Shaping a nanobody against a YdbL-like protein

Our target was the YdbL-like protein DUF1318 from Desulfotignum, possibly a single domain of it: MRIKQWALYTIIGIAAVLTLADSVPAQGIKERMKERLPVIAQLKTQGIVGENNRGYLDFVGNEKTHEALIAQENQDRKTVYAHIAKQQNTSLSVVEKNRALQLIERAAPGTYVQMPDGTWVQK

Our starting binder was this nanobody: QVQLVESGGGLVQAGDSLRLSCAASGRTSGILAMGWFRQAPGKERERVASILLSNGRTDYADSVKGRFTISRDNAKRTLYLQMNTLKPEDTAVYYCAAYLSLYETYWGQGTQVTVSS

Structure prediction before any mutation:
Amino acid sequence: MRIKQWALYTIIGIAAVLTLADSVPAQGIKERMKERLPVIAQLKTQGIVGENNRGYLDFVGNEKTHEALIAQENQDRKTVYAHIAKQQNTSLSVVEKNRALQLIERAAPGTYVQMPDGTWVQK
Amino acid sequence: QVQLVESGGGLVQAGDSLRLSCAASGRTSGILAMGWFRQAPGKERERVASILLSNGRTDYADSVKGRFTISRDNAKRTLYLQMNTLKPEDTAVYYCAAYLSLYETYWGQGTQVTVSS
Repeated sequence: MRIKQWALYTIIGIAAVLTLADSVPAQGIKERMKERLPVIAQLKTQGIVGENNRGYLDFVGNEKTHEALIAQENQDRKTVYAHIAKQQNTSLSVVEKNRALQLIERAAPGTYVQMPDGTWVQK
Repeated sequence: QVQLVESGGGLVQAGDSLRLSCAASGRTSGILAMGWFRQAPGKERERVASILLSNGRTDYADSVKGRFTISRDNAKRTLYLQMNTLKPEDTAVYYCAAYLSLYETYWGQGTQVTVSS
């Protein structure tokens, strides 16, 4: 029995409409997220954090560094997701799952990611 | 291609233990993660436990935490699921899965586990 899962992940897609372009109160959030990018990229390369199936960062192994930074990033992500959910008249859960698929698709090779079924895989 | 063959299922009573085995063959050097899934009649297949081969990380469904243990013997290319304190709710066909990429997953034929009261 063989099932190709690429069709499941590519279909949800990449509809480019989920942007911060319409979010007026996101100015401070954009700056904070931008400032964290280099640290998060390093932590992903080191295999310390990965992208979970709800659009948040999780620690992949036992080493947990920069915990406060990761918590702050996830809080900012949640604020953005809640805004998008209101804007699109949908639930936070739907936005989280859709964003997770986009983040997994865009993640660099070697990034740890959580599949929709809950299994962690290194890209 | 990867071939997966499960074994170890059967009929047991509540409270009993079983150990499932999954023998992997073929193009196994590229496997990134493996897992056990189960499907009860009329329900969707759900992840029971998984193991990330690069660092040994394991993850479990809430319903089996503390009772089930996933492990592997890399030399024998075999994945195990130790199932303790079995409950009637654990009755299902159990499937082994292997992930070669985000887009390529192989499944075994499944092994039936039936837990009677």

Let us look at the site, numbering each chain sequentially rather than by an antibody scheme. The nanobody sat mainly on the target's strands between Y112 and K123, with D117 in the connecting loop, and reached across to the target's F59 and V60. All three of its binding loops, the CDRs, took part, along with some framework residues. Every structure and binding effect here was computed, and none was tested by experiment. Each design was made from the current lead, initially the starting nanobody, and compared with it.

We begin in CDR3. In this binder, Y103→N together with Y106→Q was predicted to leave binding about the same. The binder's Y103 had hydrogen-bonded to the target's E105, and its Y106 had grazed the target's M1 and R2. Neither replacement kept a steady contact, which suggested that these outlying interactions contributed little. The edits were not kept.

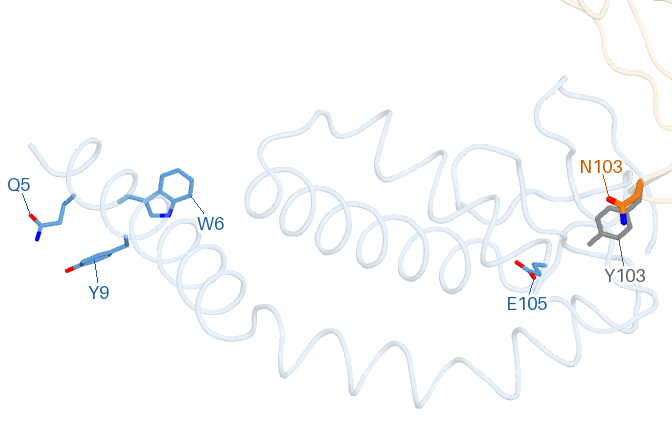
Y103→N is shown near the target's Q5, W6, Y9 and E105, with the old side chain in gray, the new one in orange and target residues in blue. Dashes in these pictures mark polar contacts in a single prediction; the text follows the consensus of the predictions, so the two can differ.

With S50→G in CDR2, the binder was expected to bind the target far less avidly. The serine had rested against the target's T119, and with glycine there the complex could not be modeled with confidence. Removing the side chain may have left a gap or made the binder's backbone too flexible. Serine stayed.

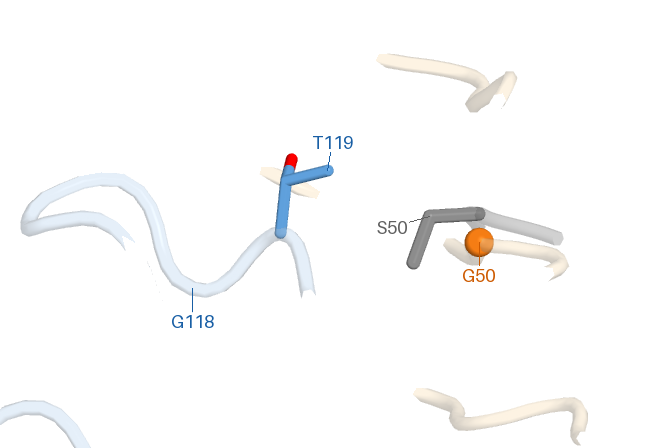
S50→G is shown beside the target's G118 and T119.

The complex bearing N55→I, also in CDR2, was predicted to be tighter than with the current lead. Asparagine had only brushed the target's V60 and G61, whereas isoleucine settled against V60. A branched hydrocarbon is probably a better neighbor for valine than a polar amide is. This design became the current lead.

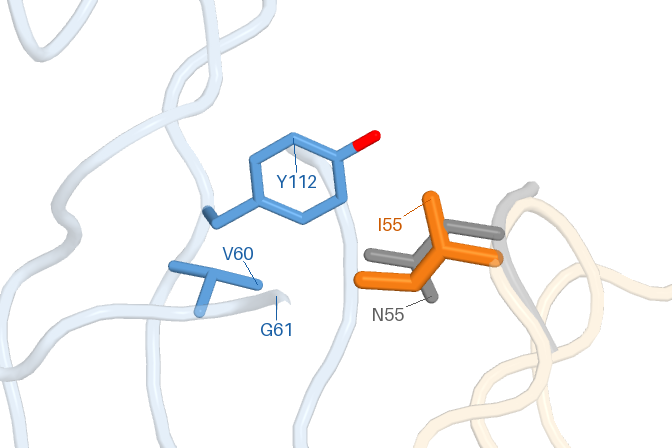
N55→I is shown with the target's V60, G61 and Y112.

Two residues along, R57→N sharply reduced predicted binding. The binder's arginine had hydrogen-bonded to the target backbone at F59 and V60 while lying against V60 and W120. The asparagine design gave no reliable model of the complex, but so short a side chain would presumably struggle to do both jobs. The edit was dropped.

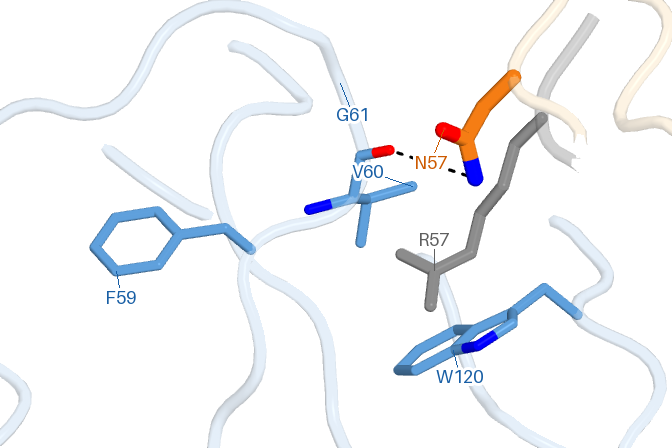
R57→N is shown with the target's F59, V60, G61 and W120.

With R57→K, the modeled binder held the target far less avidly. Lysine kept the positive charge and the contacts with the target's V60 and W120, but not the backbone hydrogen bonds. Elsewhere, the binder's I55 and L102 picked up the target's Y112 and I104, respectively, while its L32 and L102 lost V121. Charge alone seemed a poor substitute for arginine's flat array of hydrogen-bond donors, and arginine stayed.

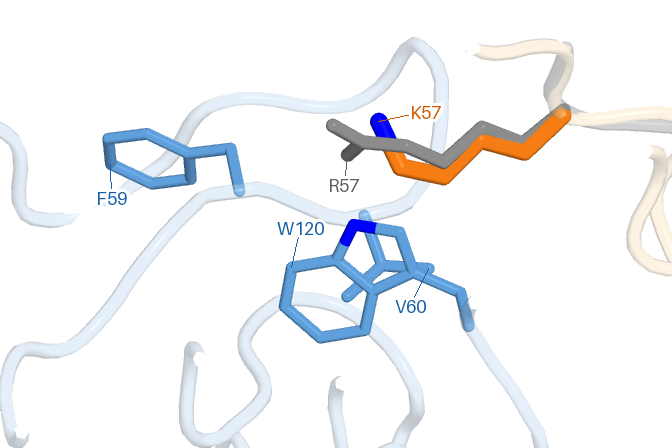
R57→K is shown with the target's F59, V60 and W120, with the old binder laid onto the new pose.

The complex carrying D59→Y in CDR2 was computed to be much looser than with the current lead. The aspartate had hardly reached the target's W120, whereas tyrosine lay against it and hydrogen-bonded to the backbone of V60. But the binder's R57 lost W120, its S50 lost T119 and its L32 lost V121. The ring apparently made its own contacts at its neighbors' expense, and it was not kept.

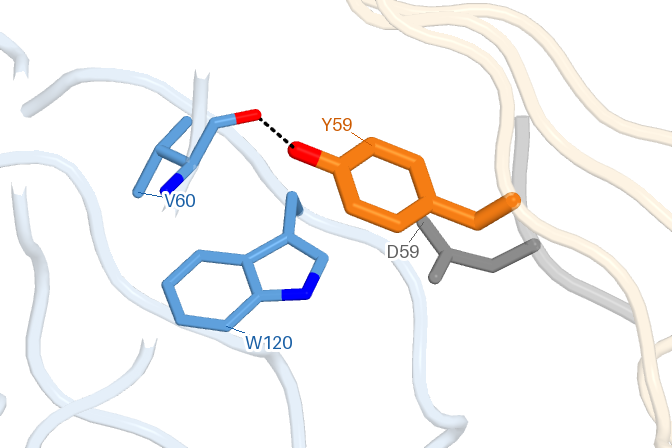
D59→Y is shown with the target's V60 and W120.

Back in CDR3, Y99→L greatly reduced predicted binding. Tyrosine had hydrogen-bonded to the target's D117 and T119 and leaned on T119 and V121. Leucine kept only V121, and the binder's S54 also lost its hydrogen bond to the target's Y112. This suggested that position 99 needed a polar tip as well as a nonpolar body. The lead was unchanged.

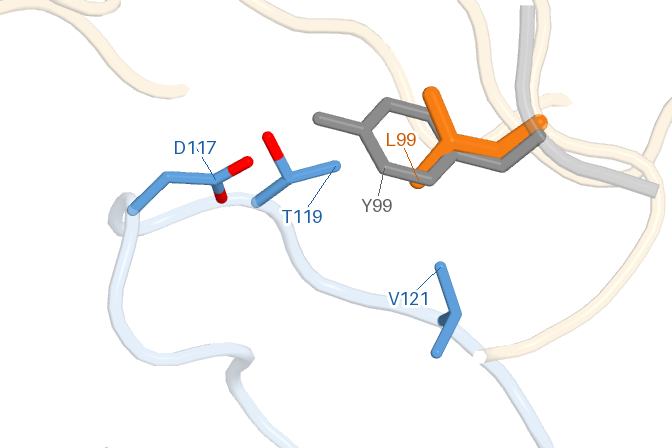
Y99→L is shown with the target's D117, T119 and V121.

With S54→Y in CDR2, the binder was expected to bind less avidly. Serine's hydrogen bond to the target's Y112 gave way to a glancing contact, although the binder's I55 now met Y112. The larger ring seemed to find no useful surface to cover, and the edit was set aside.

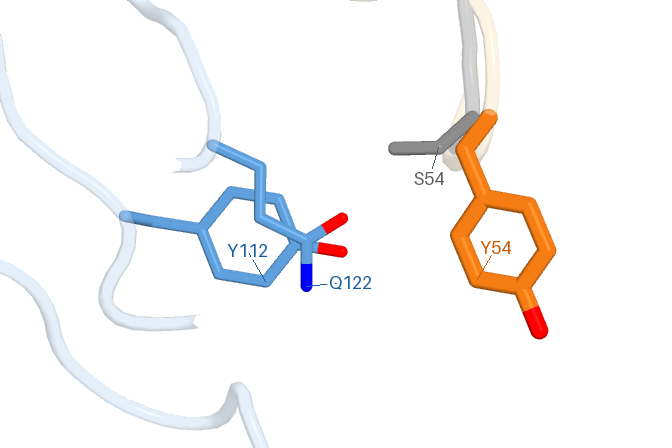
S54→Y is shown with the target's Y112 and Q122.

The complex bearing L52→Y, in the same loop, was predicted to be far looser than with the current lead. Leucine had nestled against the target's Y112, W120 and V121. With tyrosine, the binder could not be placed reliably, perhaps because a long, rigid ring did not fit that space. Leucine stayed.

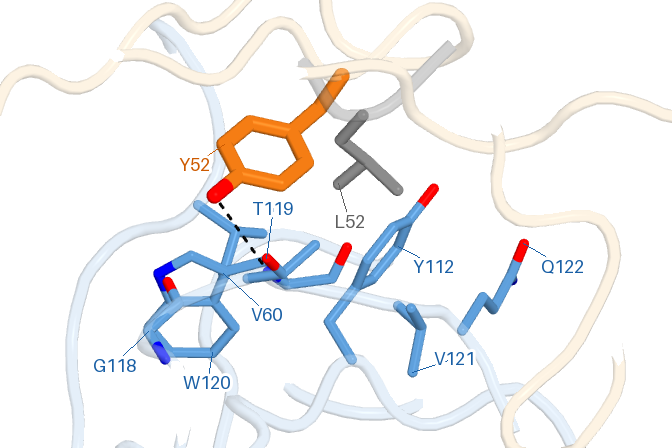
L52→Y is shown with the target's V60, Y112 and the stretch from G118 to Q122.

In CDR3, Y99→R together with T105→I boosted predicted binding. Like tyrosine, arginine hydrogen-bonded to the target's T119 and touched V121, but it also reached M115 and formed a salt bridge with D117. The binder's position 105 went from no steady contact to a faint one with D117. Its F37 gained the target's T119, while its L52 and L102 lost V121 and its S54 lost the bond to Y112. Pairing opposite charges was a plausible reason for the gain, though the edits were not tested apart. Both entered the new lead.

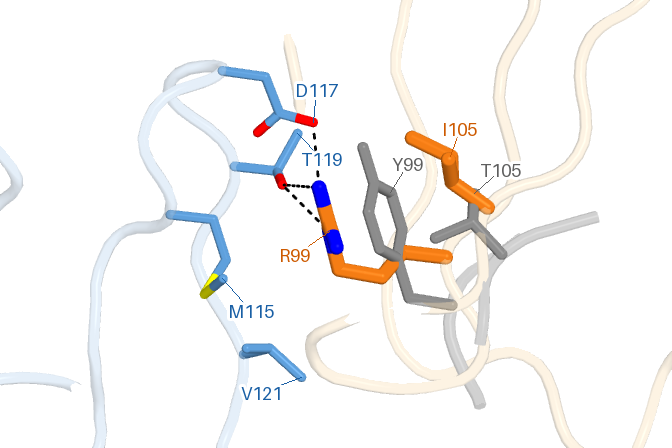
Y99→R and T105→I are shown with the target's M115, D117, T119 and V121.

With A33→T in CDR1, the binder was predicted to bind the target more avidly. Alanine had scarcely met the target's W120. Threonine fitted against T119 and hydrogen-bonded to the backbone of W120. Its methyl and hydroxyl groups probably suited a strand that offered both a side chain to lean on and a backbone to bond with. This became the current lead.

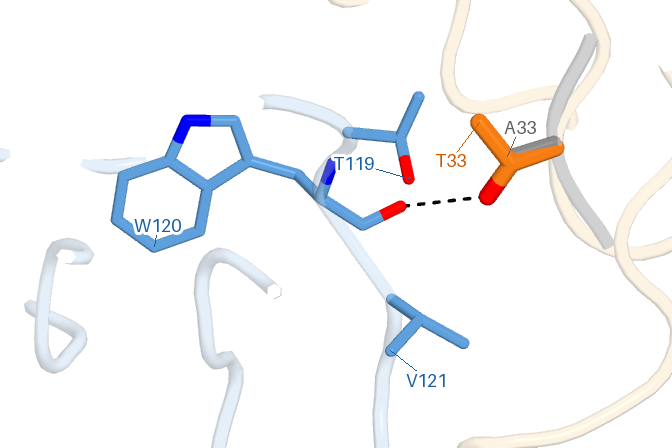
A33→T is shown with the target's T119, W120 and V121.

The complex bearing both T33→L and R57→I was expected to be far looser than with the current lead, and no dependable model of it emerged. Threonine had bonded to the target backbone at W120, and arginine at F59 and V60. Hydrocarbon side chains cannot make such bonds, so either edit, or both, could have been responsible. Neither was kept.

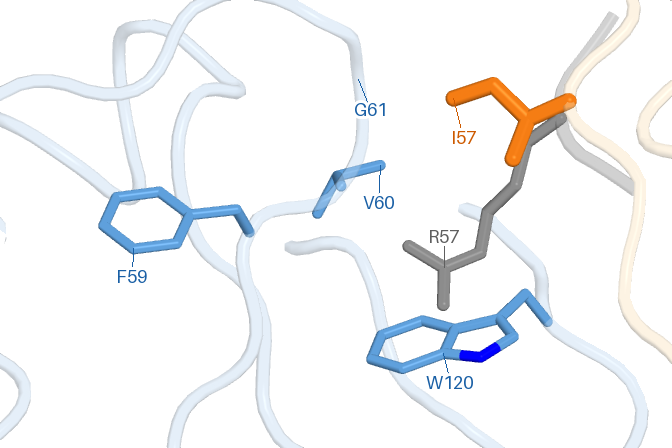
R57→I is shown with the target's F59, V60, G61 and W120, with the variant laid onto the earlier design's pose.

In this binder, T33→I combined with D59→N severely reduced predicted binding, and the placement was again uncertain. Isoleucine branches like threonine but is larger and lacks the hydroxyl for bonding to the target's W120 backbone. The binder's D59 had only skimmed W120, yet removing its charge may also have mattered. The lead kept both residues.

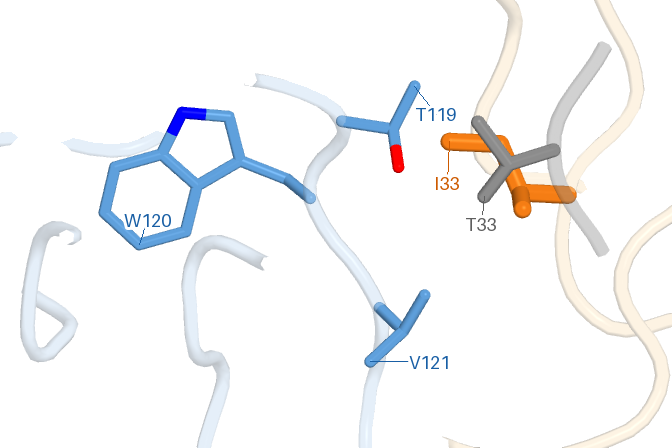
T33→I is shown with the target's T119, W120 and V121.

With R99→N and L102→M in CDR3, the modeled binder bound less avidly. Asparagine kept the target's V121 but lost M115, the salt bridge to D117 and the hydrogen bond to T119, probably being too short despite its polarity. Methionine retained leucine's contacts with the target's M115 and K123 and added I104. The binder's S54 regained its bond to Y112, while its L32 lost V121. Blame could not be assigned to one edit, and both were dropped.

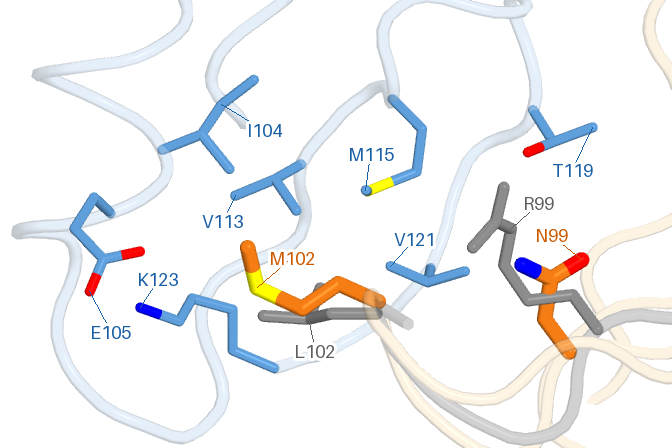
R99→N and L102→M are shown with the target's I104, M115, T119, V121 and K123.

The complex carrying R99→F and L102→V was predicted to be looser than with the current lead. Phenylalanine covered the target's T119 and V121 but made no polar contacts, while valine kept M115 and traded K123 for V121. The binder's L52 regained V121 and its S54 regained the Y112 bond, but its F37 lost T119. Nonpolar contact seemed not to replace arginine's pairing with D117, though valine may have shared the cost. Neither edit was kept.

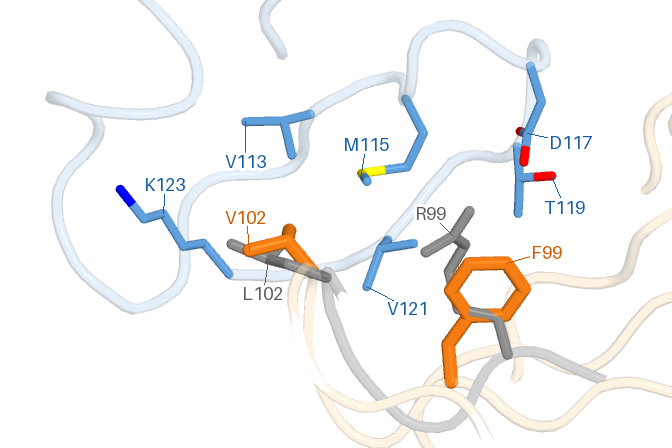
R99→F and L102→V are shown with the target's M115, D117, T119, V121 and K123.

Returning to CDR2, R57→F reduced predicted binding. The ring lay against the target's V60, G61 and W120 but could not make arginine's backbone hydrogen bonds. The binder's D59 now touched and hydrogen-bonded to W120, and its I55 shifted from V60 to Y112. Those new contacts apparently did not make up the loss, and arginine stayed.

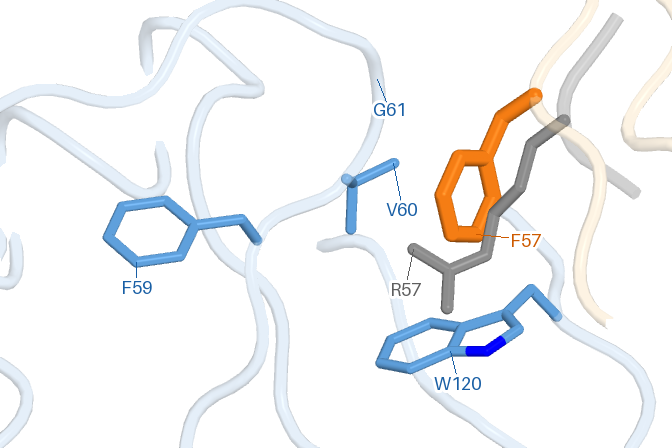
R57→F is shown with the target's F59, V60, G61 and W120.

With S54→D and R99→M, the binder was expected to bind far less avidly. Serine had only grazed the target's Y112, and aspartate made no lasting contact. Methionine touched the target's W6, T119 and V121 but gave up M115, the salt bridge and the hydrogen bond, and the binder's F37 lost T119. This fitted the earlier results at position 99, although the new negative charge at 54 may have contributed. The lead was unchanged.

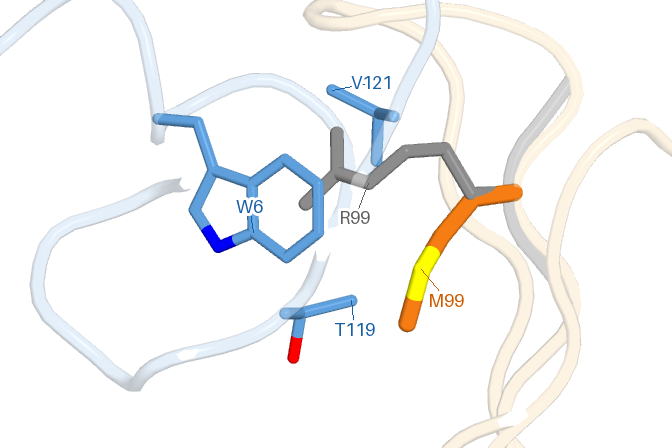
R99→M is shown with the target's W6, T119 and V121, with the old binder laid onto the new pose.

The complex bearing R57→K, now made on the current lead, was predicted to be looser. As before, lysine touched the target's V60 and W120 without bonding to the backbone, and the binder's I55 gained Y112. The setback was milder this time, perhaps because no contacts were lost elsewhere. The edit was not kept.

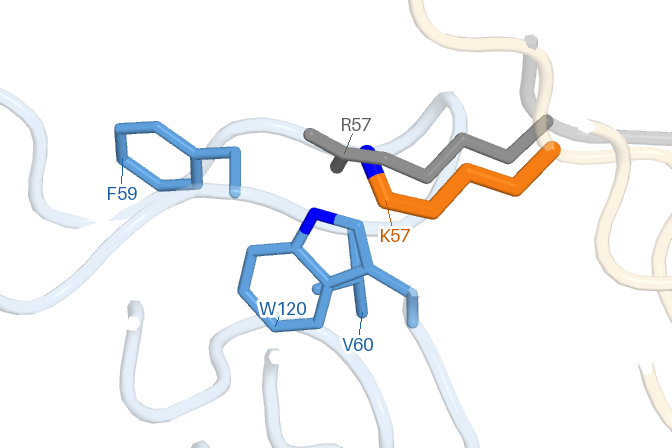
R57→K is shown with the target's F59, V60 and W120.

The best design overall therefore carried A33→T, N55→I, Y99→R and T105→I. Its interface was modeled with confidence, and it was predicted to bind far better than the starting nanobody.

Here is its sequence: QVQLVESGGGLVQAGDSLRLSCAASGRTSGILTMGWFRQAPGKERERVASILLSIGRTDYADSVKGRFTISRDNAKRTLYLQMNTLKPEDTAVYYCAARLSLYEIYWGQGTQVTVSS

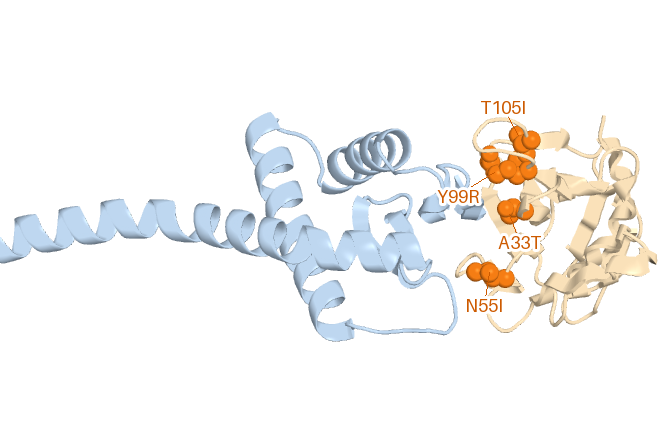
The whole final complex is shown with the target in pale blue, the binder in pale orange and the side chains that differ from the start as orange spheres.

So what did this target want? The predictions favored polar groups placed precisely amid close nonpolar contacts. At binder position 57 that meant arginine, which reached the target backbone at F59 and V60 as no replacement was seen to do. At binder position 33 it meant threonine, bonding to the target's W120 backbone. At binder position 99 they favored a long side chain able to engage the target's D117 and T119, with arginine doing best, though it arrived alongside I105.

Around these, the predictions favored aliphatic binder residues: I55 against the target's V60, and L52 against Y112 and W120. In the best model, the binder's L32 also met the target's V121, and its L102 met M115 and K123. From the framework, F37 rested on the target's D117 and T119, and R47 bonded to the backbone of G118. The binder's outlying Y103 and Y106 appeared dispensable.

The predictions argued against tyrosine at binder positions 52, 54 and 59, against glycine at 50, and against giving up the polar contacts at 57 or 99. Designs with larger hydrocarbons at 33 also fared poorly, though always with a second edit. Above all, the predictions favored adding a contact only where the main polar anchors survived.